The target is an HTH crp-type domain-containing protein from Bacillota.

Target sequence: MDDKMHELEIRIQKLTQVHATDRVRQLISLLIKDIGEKTDASTIRIPCPLTTTDLARMAGTSRETVSHVLQKYKASGKLMIESKIITITDPAFFMR

Starting minibinder sequence: DALSGAIGKIVGAVRASSGTREQLLEVGLNAIREFLAENGPDALSPSDLRLAKKMVRVIVTAHLMYIWDDQ

Co-folded model of the target and the binder:
Amino acid sequence: MDDKMHELEIRIQKLTQVHATDRVRQLISLLIKDIGEKTDASTIRIPCPLTTTDLARMAGTSRETVSHVLQKYKASGKLMIESKIITITDPAFFMR
Amino acid sequence: DALSGAIGKIVGAVRASSGTREQLLEVGLNAIREFLAENGPDALSPSDLRLAKKMVRVIVTAHLMYIWDDQ
């Protein structure tokens, strides 16, 4: 197999994974823009309770993928979730 | 709670449909009307009703982006 063909296959796999993660990030950006409420200079509250199931159906991915992505965002200080309410702690990350 | 139930109904209705943005917005709004018919006209507070209507736009936009990006 040509080395360039193998490299292309690897790139396709990476793009597929990024695409699903990117859809979750884009969904959160839409939520911020349409229903986000500033709570102070650097935080935004999404006032609608949302389950991982709802978010998955909206983003066109699995609930498990959404759960994993949200856990990464929580661990890296990008958002917090309490009682299904998302508070965005790094709005710049989601507004790109 | 009632708002969460309404959101689920909107998502289900929009995902099961196809059409223009305008047609999908109507699908989402109709899902709210059906939710209220099933649960009572006062099942959502005025503020929750406003949020549900705003969520129709979010859900439709996400659905259309998913279709365009689902390759």

Every structure and outcome below is a computed prediction, and none has been measured in the lab.

## Variant 1: V11I

With V11I in place, the binder is predicted to bind better. In the binder's first helix, V11 rests against the target's R57 and M58. Isoleucine keeps both contacts and also reaches target D54, so its extra carbon probably fills space that valine leaves open. This variant becomes the current lead.

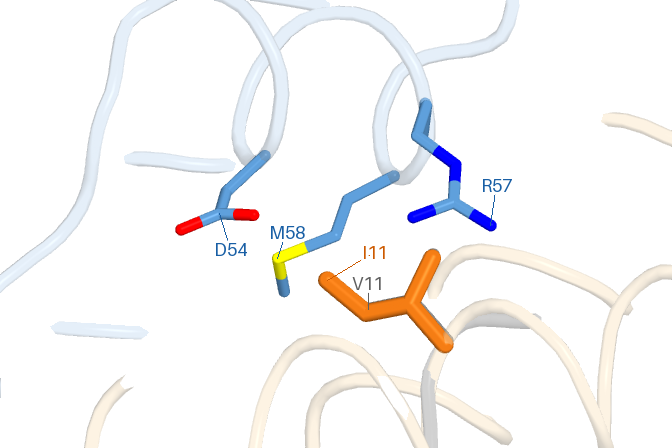
V11I beside target D54, R57 and M58, with the old side chain in gray, the new one in orange and target residues in blue. In every panel, a dashed line is a polar contact in that particular model; the text goes by what most predictions agree on, which may be fewer bonds.

## Variant 2: S47K + Y66N

Relative to the current lead, S47K + Y66N strengthens the modelled association. Both mutations are in the binder's third helix. S47 has no steady contact with the target, and lysine only grazes target E37. Y66 hydrogen-bonds to the backbone of target R23 and lies against R23, M58 and A59, whereas the smaller asparagine bonds to the backbone of target M58.

Elsewhere, binder I7 gains contact with target L50, and binder M55 with target I35. The binder may be seating more snugly, though neither mutation can take the credit alone. Both are carried forward.

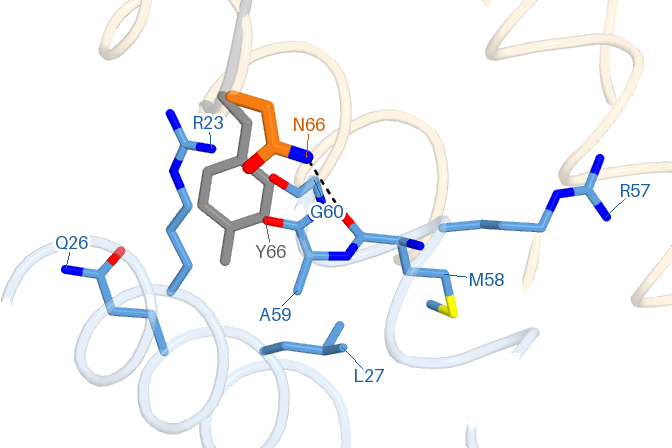
Y66N with nearby target residues, including R23, M58, A59 and G60.

## Variant 3: L51I

What L51I does, basically, is leave predicted binding as it was. Leucine and isoleucine both sit against target P47 and C48 from the third helix, suggesting that this patch accepts either branching pattern. The current lead keeps L51.

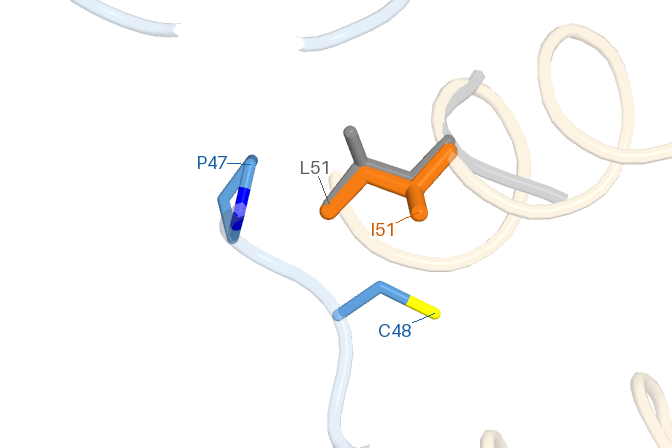
L51I next to target P47 and C48.

## Variant 4: Q23E

With Q23E, the binder is expected to bind about as well as before. This position is in the binder's second helix, and neither glutamine nor glutamate makes steady contact with the target, which likely explains why the added charge matters little. The mutation is not kept.

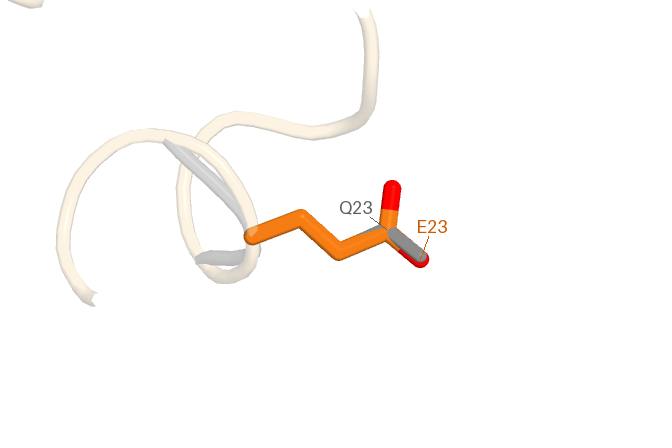
Q23E, with the old binder laid onto the new pose and no target residue close enough to draw.

## Variant 5: I11N

Compared with the current lead, I11N leaves the modelled association about the same. Isoleucine touches target D54, R57 and M58. Asparagine stays against R57, gives up M58 and hydrogen-bonds to the backbone of D54, while binder N66 picks up contact with target R23. The new interactions may offset the lost nonpolar contact. I11 stays.

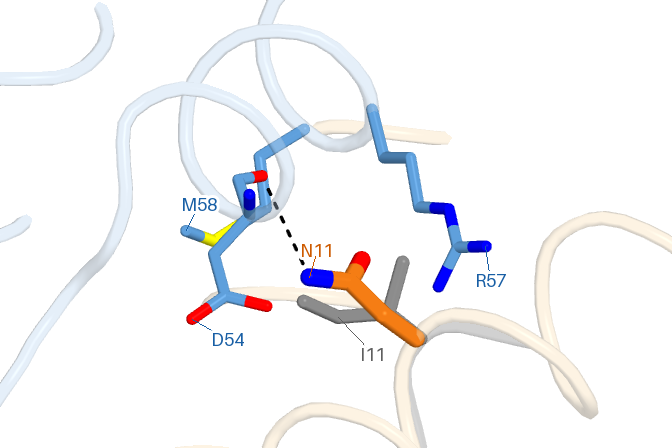
I11N among target D54, R57 and M58.

## Variant 6: L3F

L3F sharply reduces predicted binding. Near the start of the first helix, phenylalanine meets target C48 and P49 just as leucine does, but binder I7 loses its contacts with target C48 and L50. A reasonable inference is that the rigid ring props this end of the helix away from the surface. The current lead keeps L3.

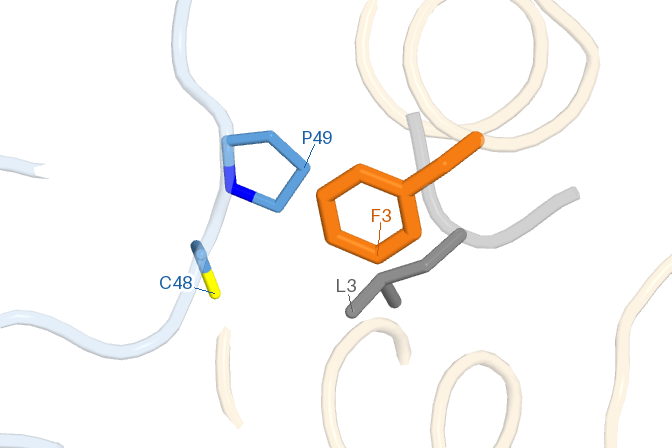
L3F beside target C48 and P49.

## Variant 7: N66M

With N66M in place, predicted binding is about the same. Asparagine's hydrogen bond to the backbone of target M58 gives way to methionine lying along target A59 and G60. This looks like an even trade of a polar interaction for a nonpolar one, and N66 is retained.

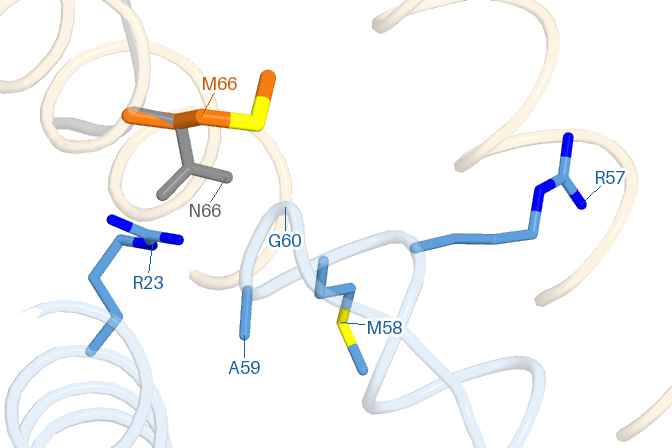
N66M near target R23, M58, A59 and G60.

## Variant 8: I11R

Relative to the current lead, I11R greatly weakens the modelled association. Arginine forms a salt bridge with target D54, but it loses isoleucine's contact with target M58 and brings a positive charge close to target R57. Along the first helix, binder L3, I7 and R15 stop resting against target P49, L50 and R57, respectively.

Charge repulsion and the long side chain probably unsettle the helix by more than the salt bridge can repay. The mutation is dropped.

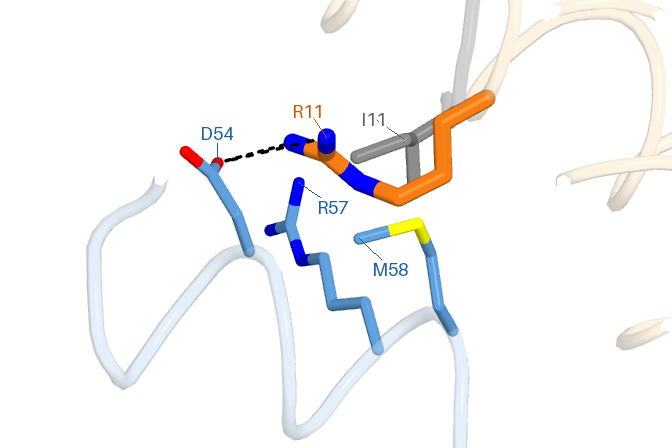
I11R with target D54, R57 and M58.

## Variant 9: M55W + N66E

What M55W + N66E does is cut predicted binding steeply. In the current lead, binder M55 nestles among target L31, I35, C48 and M58, and binder N66 bonds to the backbone of target M58. The variant cannot be placed reliably on the target, so there are no new contacts to interpret.

Tryptophan may be too large for that hydrophobic pocket, and a charged glutamate cannot donate a hydrogen bond as asparagine can. Either or both could be responsible, and neither is kept.

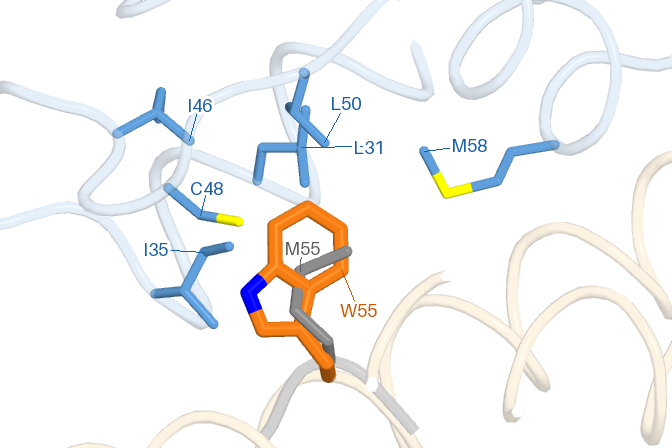
M55W with surrounding target residues, including L31, I35, C48 and M58.

## Variant 10: R15W + T61L

With R15W + T61L, the binder is predicted to bind far worse. In the first helix, R15 lies against target R57 and hydrogen-bonds to its backbone, despite their like charges. Tryptophan touches target R57 and M58 but lacks that bond. In the third helix, leucine meets target L30 just as T61 does.

Binder I59 also loses contact with target M58, hinting that the added bulk shifts the fit, though the pair's effects cannot be separated. The current lead is unchanged.

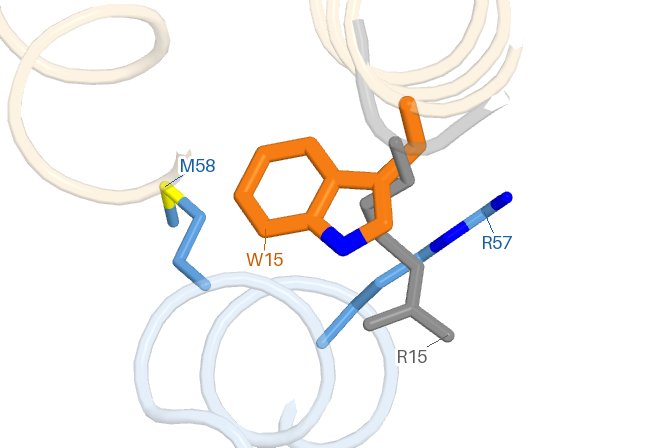
R15W next to target R57 and M58.

## Variant 11: R15F + A62M

Against the current lead, R15F + A62M makes no clear difference to the computed association. Like tryptophan, phenylalanine touches target R57 and M58 without arginine's backbone hydrogen bond. In the third helix, A62 only brushes target L27, L30 and M58, while methionine settles against them and reaches target R23.

A gain at binder position 62 might be balancing a loss at 15, or both changes might be neutral. Neither is carried forward.

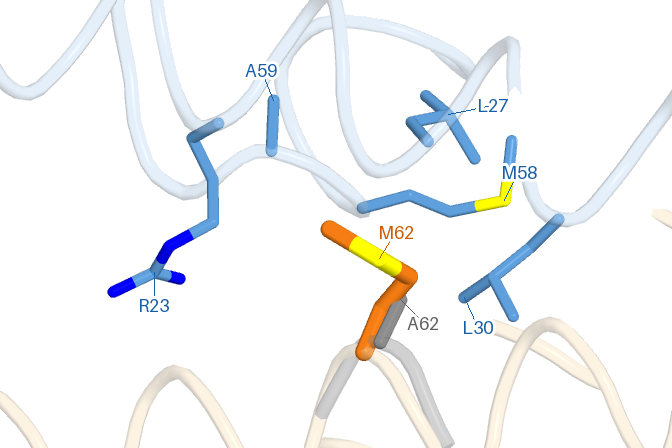
A62M among target R23, L27, L30, M58 and A59.

## Variant 12: R57K

R57K basically leaves predicted binding where it was. The binder's own R57, in the third helix, forms a salt bridge with target D34, whereas lysine finds no lasting partner. The bridge appears to contribute little, as is common when water competes for surface charges. Arginine stays.

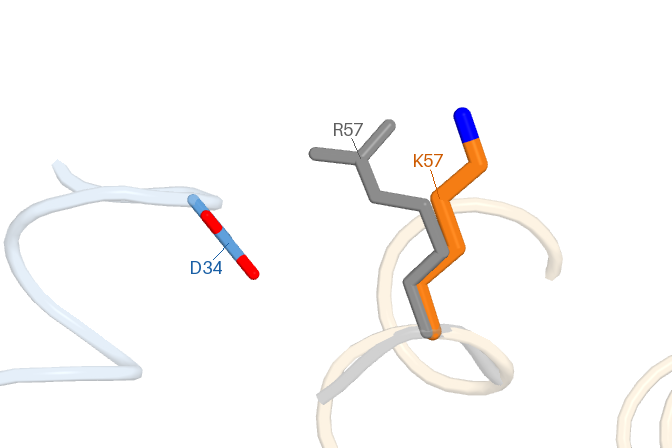
The binder's R57K near target D34.

## Variant 13: W68A

With W68A in place, the binder is expected to bind better. Neither tryptophan nor alanine makes steady target contact from this spot near the end of the third helix. The neighbors change, however: binder N66 gains a backbone hydrogen bond to target R23, and both N66 and binder D69 now lean against that arginine.

Removing the large ring may help indirectly by letting the helix end settle closer. W68A joins the current lead.

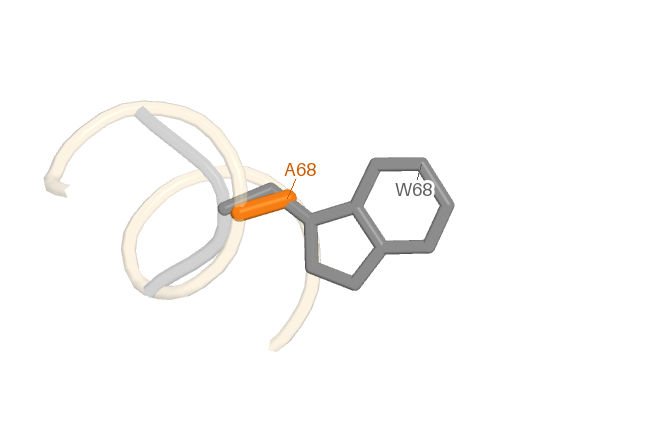
W68A, with no target residue near enough to be shown.

## Variant 14: D69E

Relative to the current lead, D69E does not appreciably alter the modelled association. At the end of the third helix, aspartate hydrogen-bonds to target H19 and forms a salt bridge with target R23. The longer glutamate keeps the bridge but lets go of H19, suggesting that the histidine contact is dispensable. D69 remains.

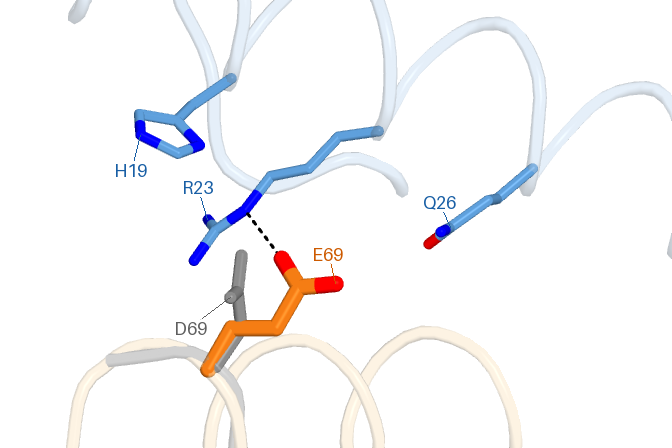
D69E beside target H19, R23 and Q26.

## Variant 15: L51H

L51H does little to predicted binding. Histidine preserves leucine's contacts with target P47 and C48, reaches target I35 and hydrogen-bonds to target E37. The cost of taking a polar ring out of water may cancel the benefit of these additions. The mutation is not adopted.

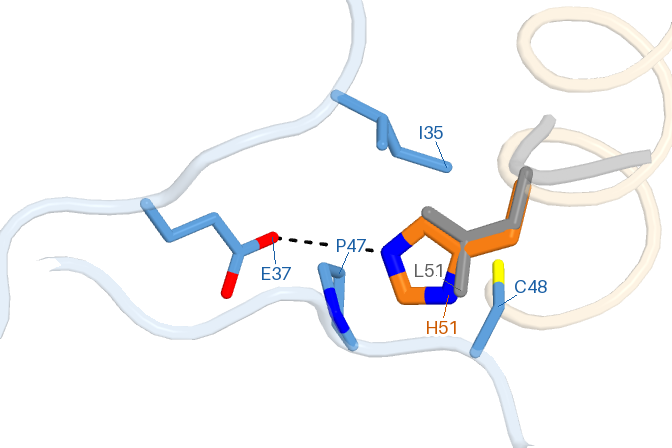
L51H with target I35, E37, P47 and C48.

## Variant 16: L3V

With L3V, the binder is predicted to bind about equally well. The shorter valine keeps leucine's contact with target P49 but not C48, and binder I7 loses target L50. Unlike in L3F, I7 still touches target C48, which may be why a smaller side chain is tolerated here while a larger one is costly. L3 stays.

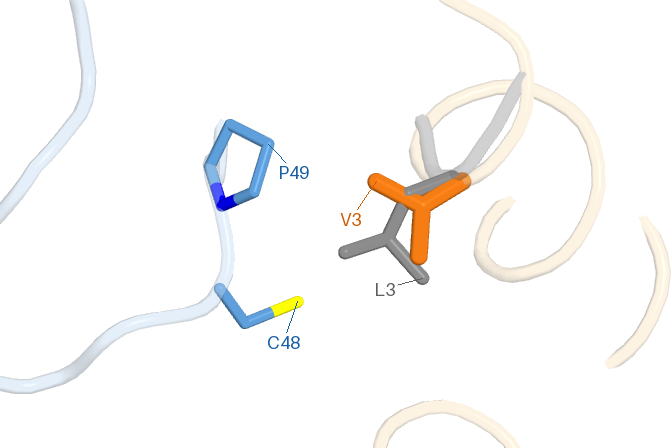
L3V next to target C48 and P49.

## Variant 17: D1E

Compared with the current lead, D1E leaves the computed association essentially unchanged. At the binder's N-terminus, aspartate only skims target P49, and glutamate makes no steady contact, so there seems little to lose. Binder D69's hydrogen bond to target H19 also disappears, again without evident cost. D1 is kept.

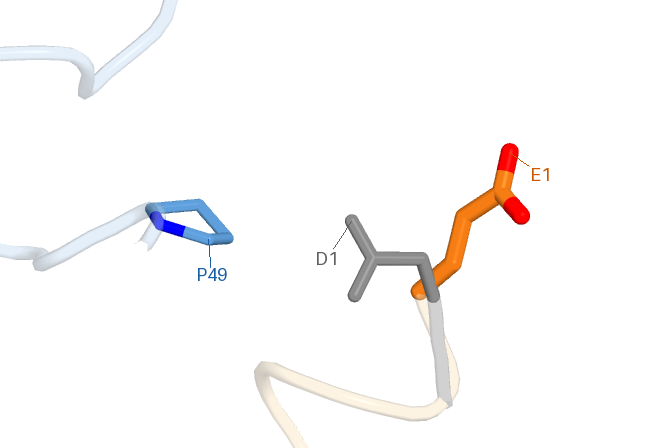
D1E near target P49.

## Variant 18: M55I + T61K

The net effect of M55I + T61K is to leave predicted binding as it was. Isoleucine keeps methionine's contacts with target I35 and C48, loses L31 and M58, and adds L50. Lysine keeps threonine's contact with target L30 and forms a salt bridge with target D34, while binder L3 slips off target C48.

The bridge might compensate for a less completely filled pocket, but neither mutation is tried alone. The current lead stands.

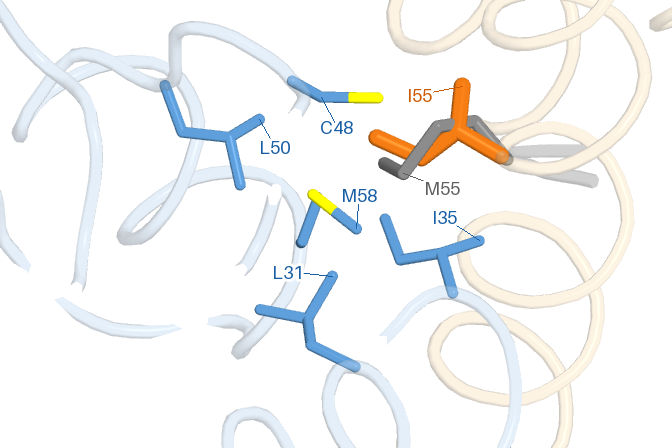
M55I among target L31, I35, C48, L50 and M58.

## What this target wants

The best design overall carries V11I + S47K + Y66N + W68A. It is predicted to bind far better than the start, and its interface is modelled with confidence.

Final sequence: DALSGAIGKIIGAVRASSGTREQLLEVGLNAIREFLAENGPDALSPKDLRLAKKMVRVIVTAHLMNIADDQ

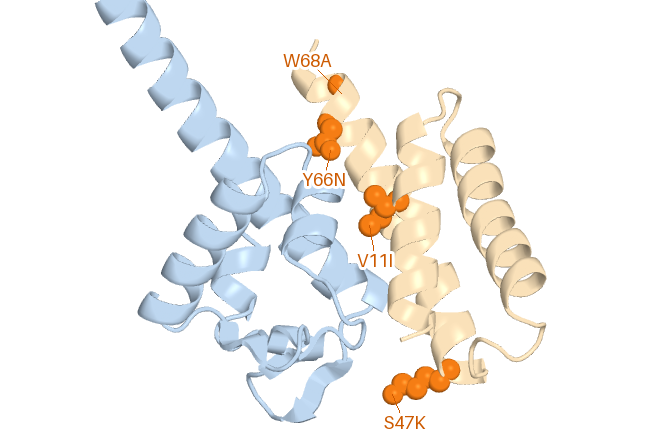
The final complex, with the target in pale blue, the binder in pale orange and side chains that differ from the start as orange spheres.

The predictions favor a largely hydrophobic face built from the binder's first and third helices. Binder L3, I7 and L51 cover the target loop from P47 to L50, while binder M55, V58 and I59 meet the patch formed by target L30, L31, I35 and M58. Moderately sized, non-aromatic side chains suit this face, although position 51 also accepts histidine. At binder position 11, the preference is for a medium-sized, uncharged residue that reaches target D54, either isoleucine or asparagine.

Polar contacts surround that core. Binder R15 and N66 bond to the target backbone at R57 and M58, respectively, and binder D69 and D70 pair with target R23. This rim has some latitude, since methionine serves at binder position 66 and glutamate at 69, and extra salt bridges or hydrogen bonds do not reliably improve predicted binding. At binder position 68, which makes no steady contact, alanine is favored over tryptophan.

The predictions argue against phenylalanine at binder position 3 and arginine at 11. They also disfavor M55W + N66E and R15W + T61L, though only as pairs. The likely common thread is bulk or charge that disturbs how the binder's helices sit on the target.